# Reading a minibinder's interface with a DUF1829 protein

We start with an 80-residue minibinder that lays two helices and their connecting loop against a DUF1829 domain-containing protein from Lactobacillus crispatus.

Target: MSDDGYTINELGLLDINLNRKSKRRDYFQSILINFGVKNQNNELVIEFDDLAQFPDAQNRLTQCMLQAFDLLQTSKNSVIKYFKEDVTNYFIDNNIPVGEDLSLLGKSGRNSKFDIVVGRTRKKPQQAIKVVNTPINSNIANPLFRIIDVRESQPKTEFSVIANNINSPVSSDFKSAFKNYNIPVYSWSEREQWLSKFKLAM

Starting design: MPRAIRLTPEERRRRLPRGKVLVHAYRVARKNNRQLPDTPQGRRARRENRAQMEALLREFRALQAQGGAEWEALEREMFA

Modelled complex:
Amino acid sequence: MSDDGYTINELGLLDINLNRKSKRRDYFQSILINFGVKNQNNELVIEFDDLAQFPDAQNRLTQCMLQAFDLLQTSKNSVIKYFKEDVTNYFIDNNIPVGEDLSLLGKSGRNSKFDIVVGRTRKKPQQAIKVVNTPINSNIANPLFRIIDVRESQPKTEFSVIANNINSPVSSDFKSAFKNYNIPVYSWSEREQWLSKFKLAM
Amino acid sequence: MPRAIRLTPEERRRRLPRGKVLVHAYRVARKNNRQLPDTPQGRRARRENRAQMEALLREFRALQAQGGAEWEALEREMFA
Repeated sequence: MSDDGYTINELGLLDINLNRKSKRRDYFQSILINFGVKNQNNELVIEFDDLAQFPDAQNRLTQCMLQAFDLLQTSKNSVIKYFKEDVTNYFIDNNIPVGEDLSLLGKSGRNSKFDIVVGRTRKKPQQAIKVVNTPINSNIANPLFRIIDVRESQPKTEFSVIANNINSPVSSDFKSAFKNYNIPVYSWSEREQWLSKFKLAM
Repeated sequence: MPRAIRLTPEERRRRLPRGKVLVHAYRVARKNNRQLPDTPQGRRARRENRAQMEALLREFRALQAQGGAEWEALEREMFA
């Protein structure tokens, strides 16, 4: 019996690539083994010998599907960490060296952490990036204040936001708030279109 | 009927993927249940599978009671 490919397809729509070597893939494979489920052509398949085994096999397939999706329902901090890892790997894979979790001093006298920093070159200023996994109204104020505060102290640094619009659509208020402060918001689904803005002109 | 919703928008979004999986798990179980033969063993397997389907529906209903209007579309999909 099969899940008709639902589980792997839905994880792929959330931009979770289980064919790439990762901690998520290793965890997913261990879940499959635990339930006696196989991945056959991106379908979750479980085999049974006779009808007496059918209810147990169906239940194991169901629990496998649910537990695989619980991989996506990790704690809020874990979900943010996975998206930031995806963004970091994308930059590195495209030969863009990055600093991670760099603190910059703001006008307030407080340090603000930026998830990704691309170093300056002779042709491009330093780029300081906030990564936002859920670009909704409740997640505007913190990154916006931190960027504004640091921008007052760092006039030669450019600032931007990378938003995971695959996880959650970018709200209109989120777009408007950052636009009104001239801070670009780059949607993750469009990463092939905007990546060149961070490439070093050597 | 609207209920008082105490969940933040973020909390509601985290629950939607599990709701979707419950919908698809229910539909997969229903499909496989329909393919069972009309024999004593097939009828017994069908009854046991229905009990598990009812458990999936109970979990869906528990989540739905705390959710918003998005769950009405999921419910329609579950029984389509």

On the binder's first helix, V21 and L22 meet a hydrophobic patch formed by target M65, L66 and F69, while R18 and K31 form salt bridges with target D70 and D4. The loop and second helix cover target L51, F54 and P55.

Every structure and binding change here is a computer model's prediction, with nothing measured. A script picks the swaps, and each trial is compared with the baseline, the best design so far. Residues are the binder's unless marked as the target's.

## Trial 1: R14Y and A25S

R14Y with A25S is predicted to weaken binding. R14's backbone hydrogen bond to target Q73 gives way to tyrosine contacts with target D86 and I166, while position 25 still only grazes the target. New salt bridges appear too, so added contacts alone don't make a better design.

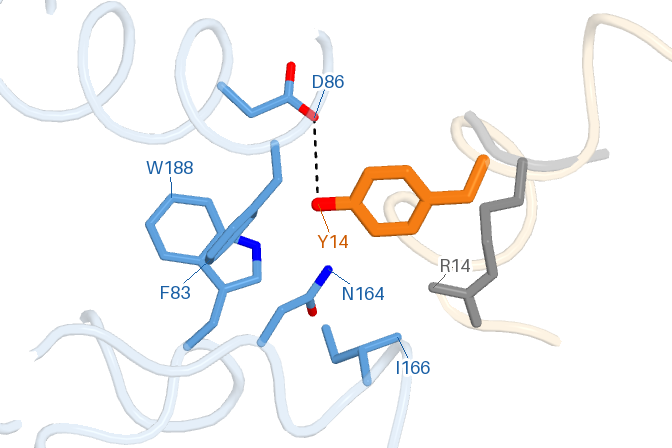
R14Y near target D86 and I166, with the old side chain gray, the new one orange and target residues blue. Here and below, any dashes link polar atoms that lie close in one sampled model; the text follows the consensus of the predictions, so the two can differ.

## Trial 2: R18G, K20I and A29L

Together, R18G, K20I and A29L come out far behind in the prediction. Glycine cannot keep R18's salt bridge, and leucine adds bulk where A29 meets target Q58. But the model cannot place this variant reliably, so the cause stays open.

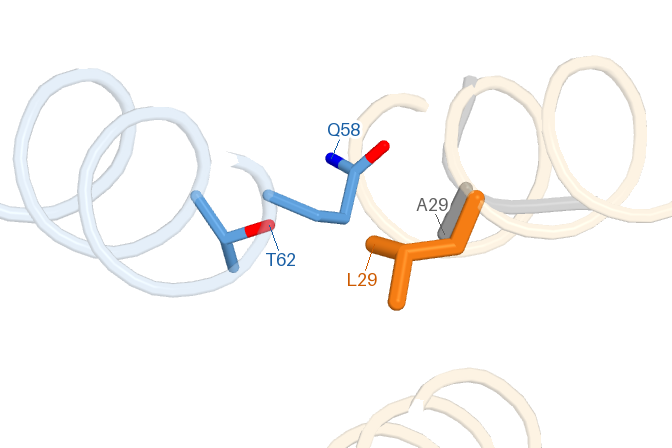
A29L overlaid on the earlier pose, beside target Q58 and T62.

## Trial 3: Q41Y and L56S

Q41Y and L56S are predicted to impair binding severely. In the baseline, Q41 rests against target L51, and L56 against target T62. A bulky ring might crowd one site, or a small serine underfill the other, but there is no trustworthy pose to check.

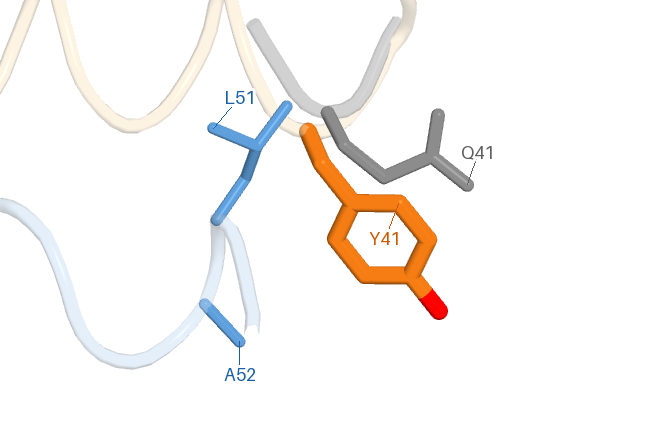
Q41Y overlaid on the earlier pose, beside target L51 and A52.

## Trial 4: E10V, R18G and A29I

The combination of E10V, R18G and A29I is predicted to be roughly neutral, and the baseline stays. Salt bridges to target K76 and D70 disappear, I29 keeps the contact with target Q58, and the binder shifts, bringing P17 against target L14. Those bridges seem dispensable, at least in this combination.

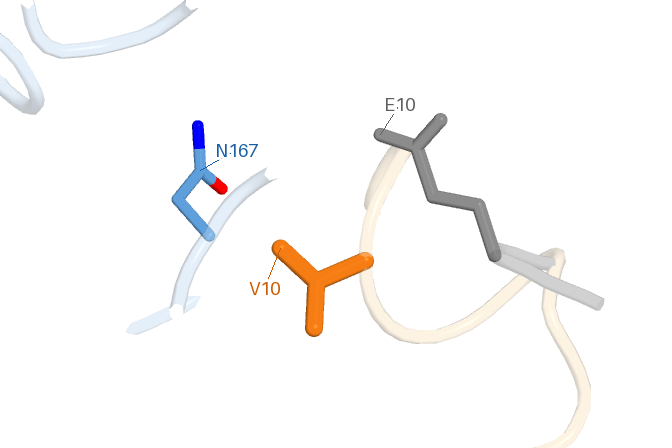
E10V near target N167.

## Trial 5: P17I

P17I is predicted to strengthen binding and becomes the baseline. Proline only skims target F69 and Q73; with the pose shifted, isoleucine nestles against both and against target L14. Its branched hydrocarbon probably fills this largely nonpolar site better, and it also restores a backbone NH to the helix.

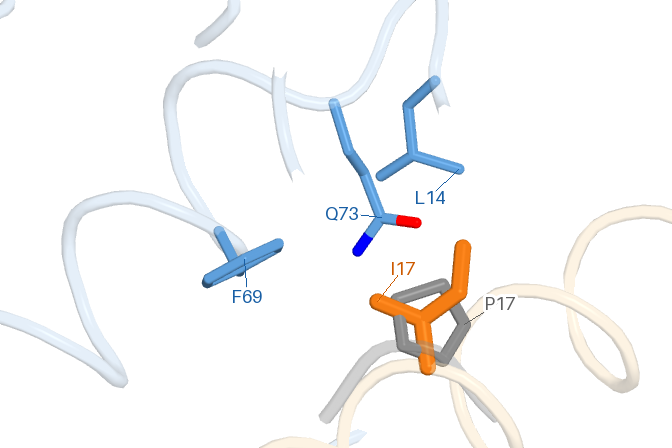
P17I among target L14, F69 and Q73.

## Trial 6: R15A, I17L and L63I

R15A, I17L and L63I leave predicted binding about level, so we keep the baseline. Leucine at 17 holds target L14 and F69, though not Q73. Positions 15 and 63 let go of target I166 and P169, which suggests those outlying contacts matter little.

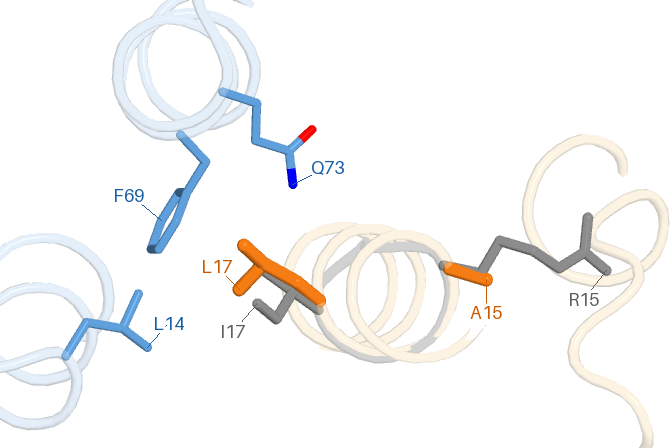
I17L and R15A, with target L14, F69 and Q73.

## Trial 7: K20F, Q52S and E59H

K20F, Q52S and E59H are predicted to be deleterious. K20 loses its backbone hydrogen bond to target Y6 and its salt bridge to target E10. The shorter S52 no longer reaches target P55 or N59, and H59 drops target S168 and P169. Any of these losses could contribute.

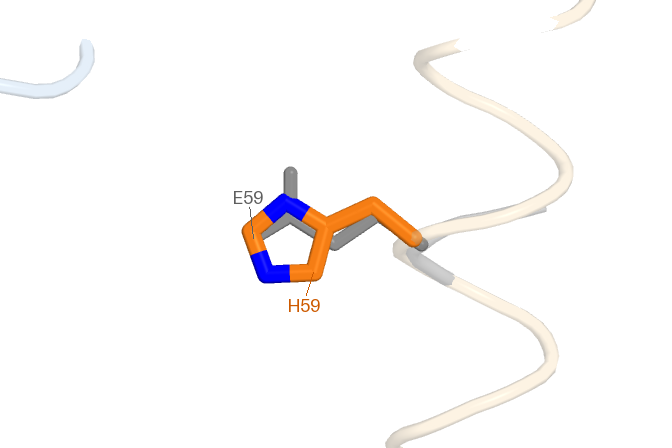
E59H, with no target residue close enough to draw.

## Trial 8: V28L and A45L

V28L and A45L come out ahead in the prediction, and we carry both forward. Position 28 still leans on target D3. L45 trades target F54 for L51 and A52 while keeping P55, and the loop's L36 now also meets target L51. Fuller coverage of this nonpolar patch is a plausible reason, though neither swap is tested alone.

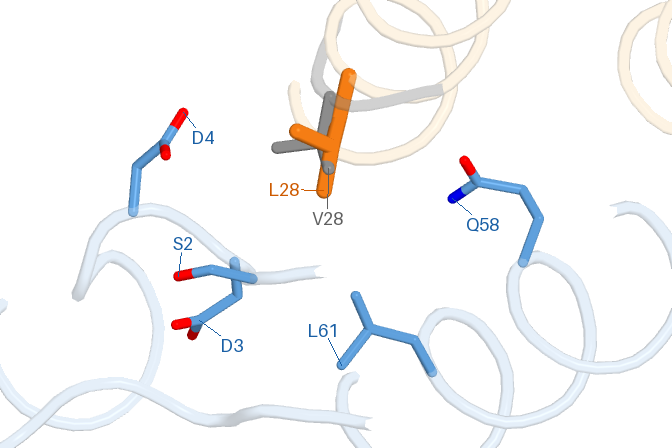
V28L beside target D3, D4 and Q58.

## Trial 9: K31N and P37L

Predicted binding weakens with K31N and P37L. Short, uncharged asparagine cannot sustain the salt bridge to target D4, and leucine loses proline's contact with target L51. Proline may also help shape the loop.

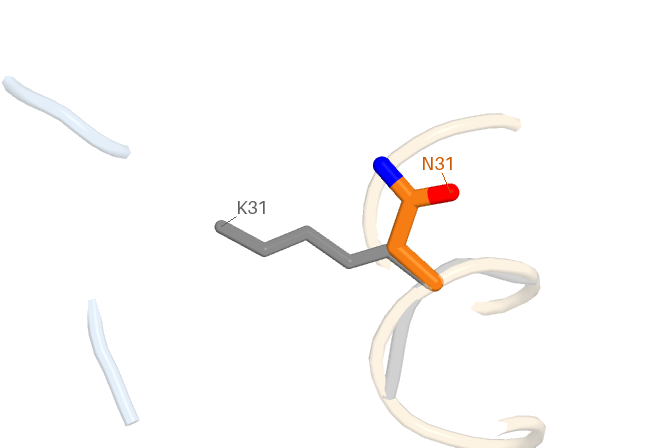
K31N, with no target residue near enough to show.

## Trial 10: L28Q and N49H

L28Q with N49H falls behind in the prediction. Glutamine exchanges leucine's packing against target D3 for hydrogen bonds to target Q58 and the backbone of target S2. H49 keeps target F54 and adds Q58, but K31's salt bridge goes. The new hydrogen bonds may not repay the cost of shedding water.

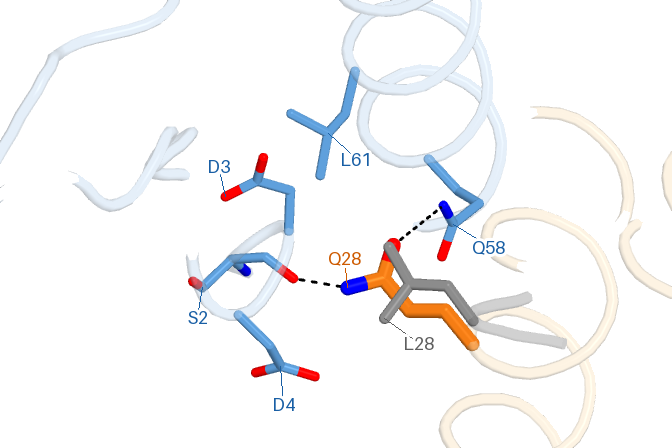
L28Q beside target S2, D3 and Q58.

## Trial 11: H24M and N49H

Pairing H24M with N49H is predicted to impair binding. Methionine keeps the contacts with target Y6 and M65, but cannot replace histidine's hydrogen bond to the backbone of target D3. K20's bond to target Y6 also disappears. N49H, again touching target F54 and Q58, is shared with the previous trial and could contribute to both results.

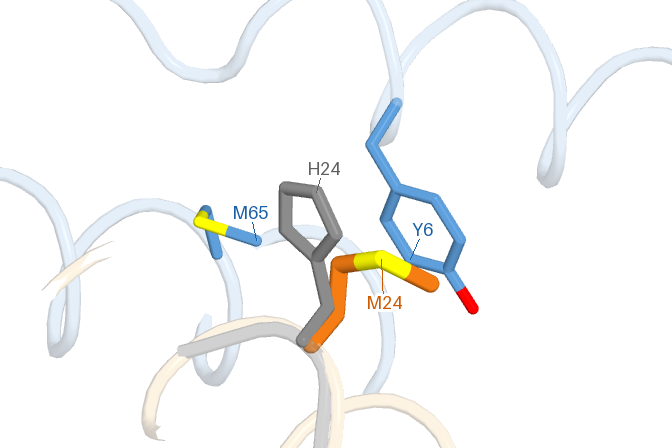
H24M against target Y6 and M65.

## Trial 12: R14T, R18Y and L36H

R14T, R18Y and L36H are predicted to weaken binding sharply. T14 settles against target Q73, and Y18 keeps target L66 while hydrogen-bonding to target D70 and Q73. At the other end, H36 retains target F54 but loses L51, and L45 slips off target A52. Disturbing that nonpolar patch may outweigh the gains.

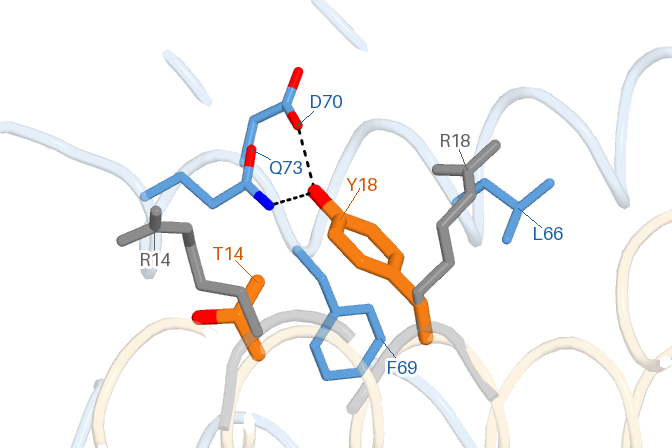
R18Y and R14T near target L66, D70 and Q73.

## Trial 13: I17H and E48V

I17H and E48V come out behind in the prediction. Histidine keeps only target L14, giving up F69 and Q73, whereas V48 still touches target P55. A polar ring probably suits the site less well than isoleucine, although losing E48's charge could matter too.

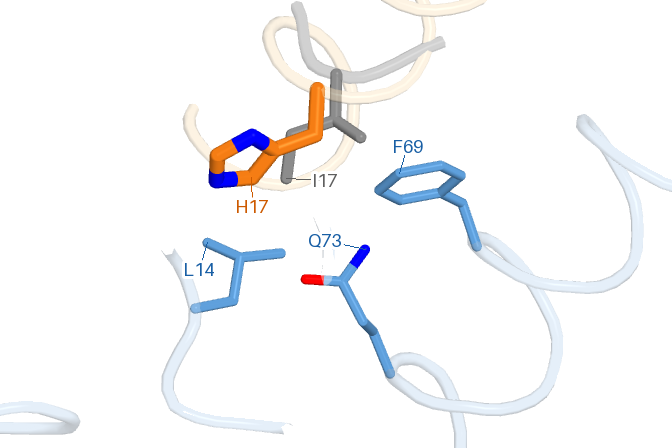
I17H beside target L14, F69 and Q73.

## Trial 14: K31R

K31R is predicted to be neutral, and the baseline holds. Arginine makes the same salt bridge to target D4 as lysine, so either long, positive side chain appears to serve.

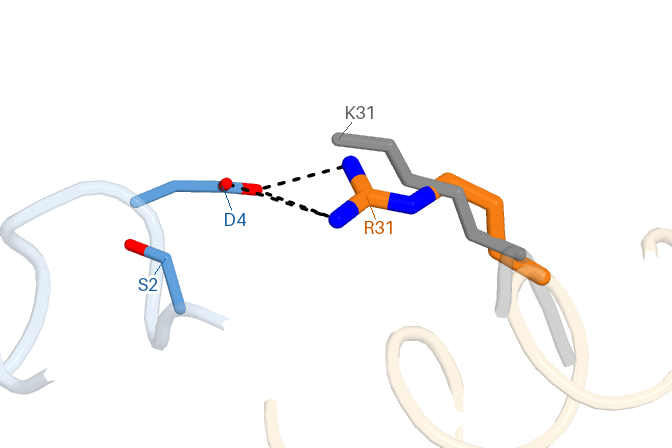
K31R near target S2 and D4.

## Trial 15: K31R, N33Q and Q41L

K31R, N33Q and Q41L are predicted to improve binding, and all enter the baseline. R31 keeps the salt bridge, the longer Q33 turns a glancing contact with target F54 into a firm one, and L41 eases away from target L51. Elsewhere, R13 hydrogen-bonds to target Q73 and L28 reaches target M65. Since K31R alone changes little, the gain probably involves one or both of its partners.

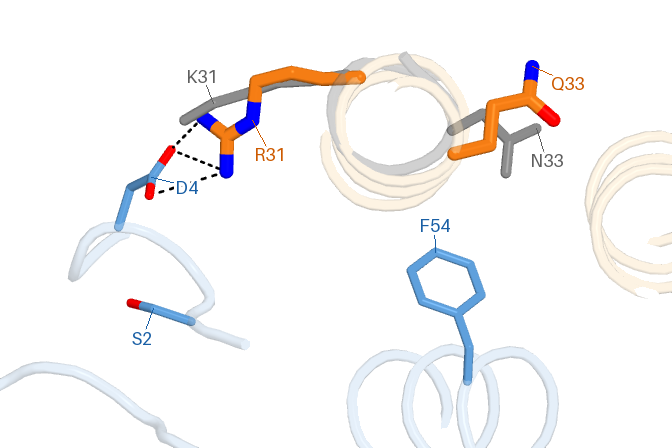
K31R and N33Q, with target S2, D4 and F54.

## Trial 16: L28V and E48L

L28V with E48L is predicted to be strongly deleterious. The shorter valine loses leucine's hold on target D3 and M65, while L48 stays on target P55. L36 and L45 also lose target L51 and A52, respectively. Reach at 28 may matter, but so may E48, which is replaced in trial 13 as well.

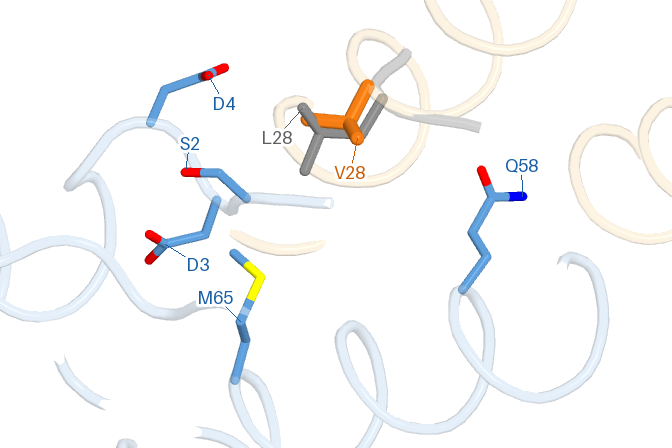
L28V near target D3, Q58 and M65.

## Trial 17: L36N

L36N alone is predicted to impair binding greatly. Asparagine stays by target F54 but loses L51, and the distant links from R13 and R18 to target Q73 and D70 vanish. As histidine hints in trial 12, this loop position seems to need a hydrophobic side chain spanning target L51 and F54.

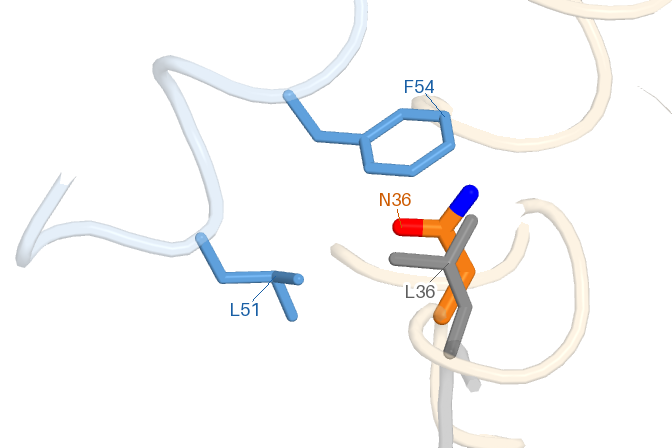
L36N beside target L51 and F54.

## What this target wants

The best design comes from trial 15 and carries P17I, V28L, K31R, N33Q, Q41L and A45L. Its modelled interface is confident, and it comes out far ahead of the start in the prediction.

Final design: MPRAIRLTPEERRRRLIRGKVLVHAYRLARRNQRQLPDTPLGRRLRRENRAQMEALLREFRALQAQGGAEWEALEREMFA

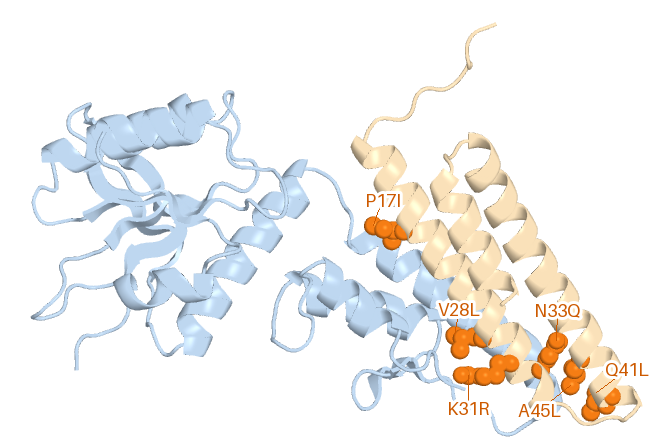
The final complex, with the target pale blue, the binder pale orange and the changed side chains as orange spheres.

The predictions favor covering two nonpolar patches. At one, isoleucine or perhaps leucine at 17 meets target L14 and F69, beside V21 and L22 on target L66. At the other, L36, P37 and L45 gather around target L51, with Q33 against target F54. The single swaps at 17 and 36 give the clearest evidence.

With less certainty, they favor leucine at 28, lysine or arginine at 31 facing target D4, and keeping H24 and Q52, which hydrogen-bond to the target's backbone.

They disfavor polar replacements at 36 and probably at 17 and 28, as well as combinations that replace E48 with a hydrophobic residue or introduce N49H. Extra hydrogen bonds do not rescue the modelled variants that give up this packing.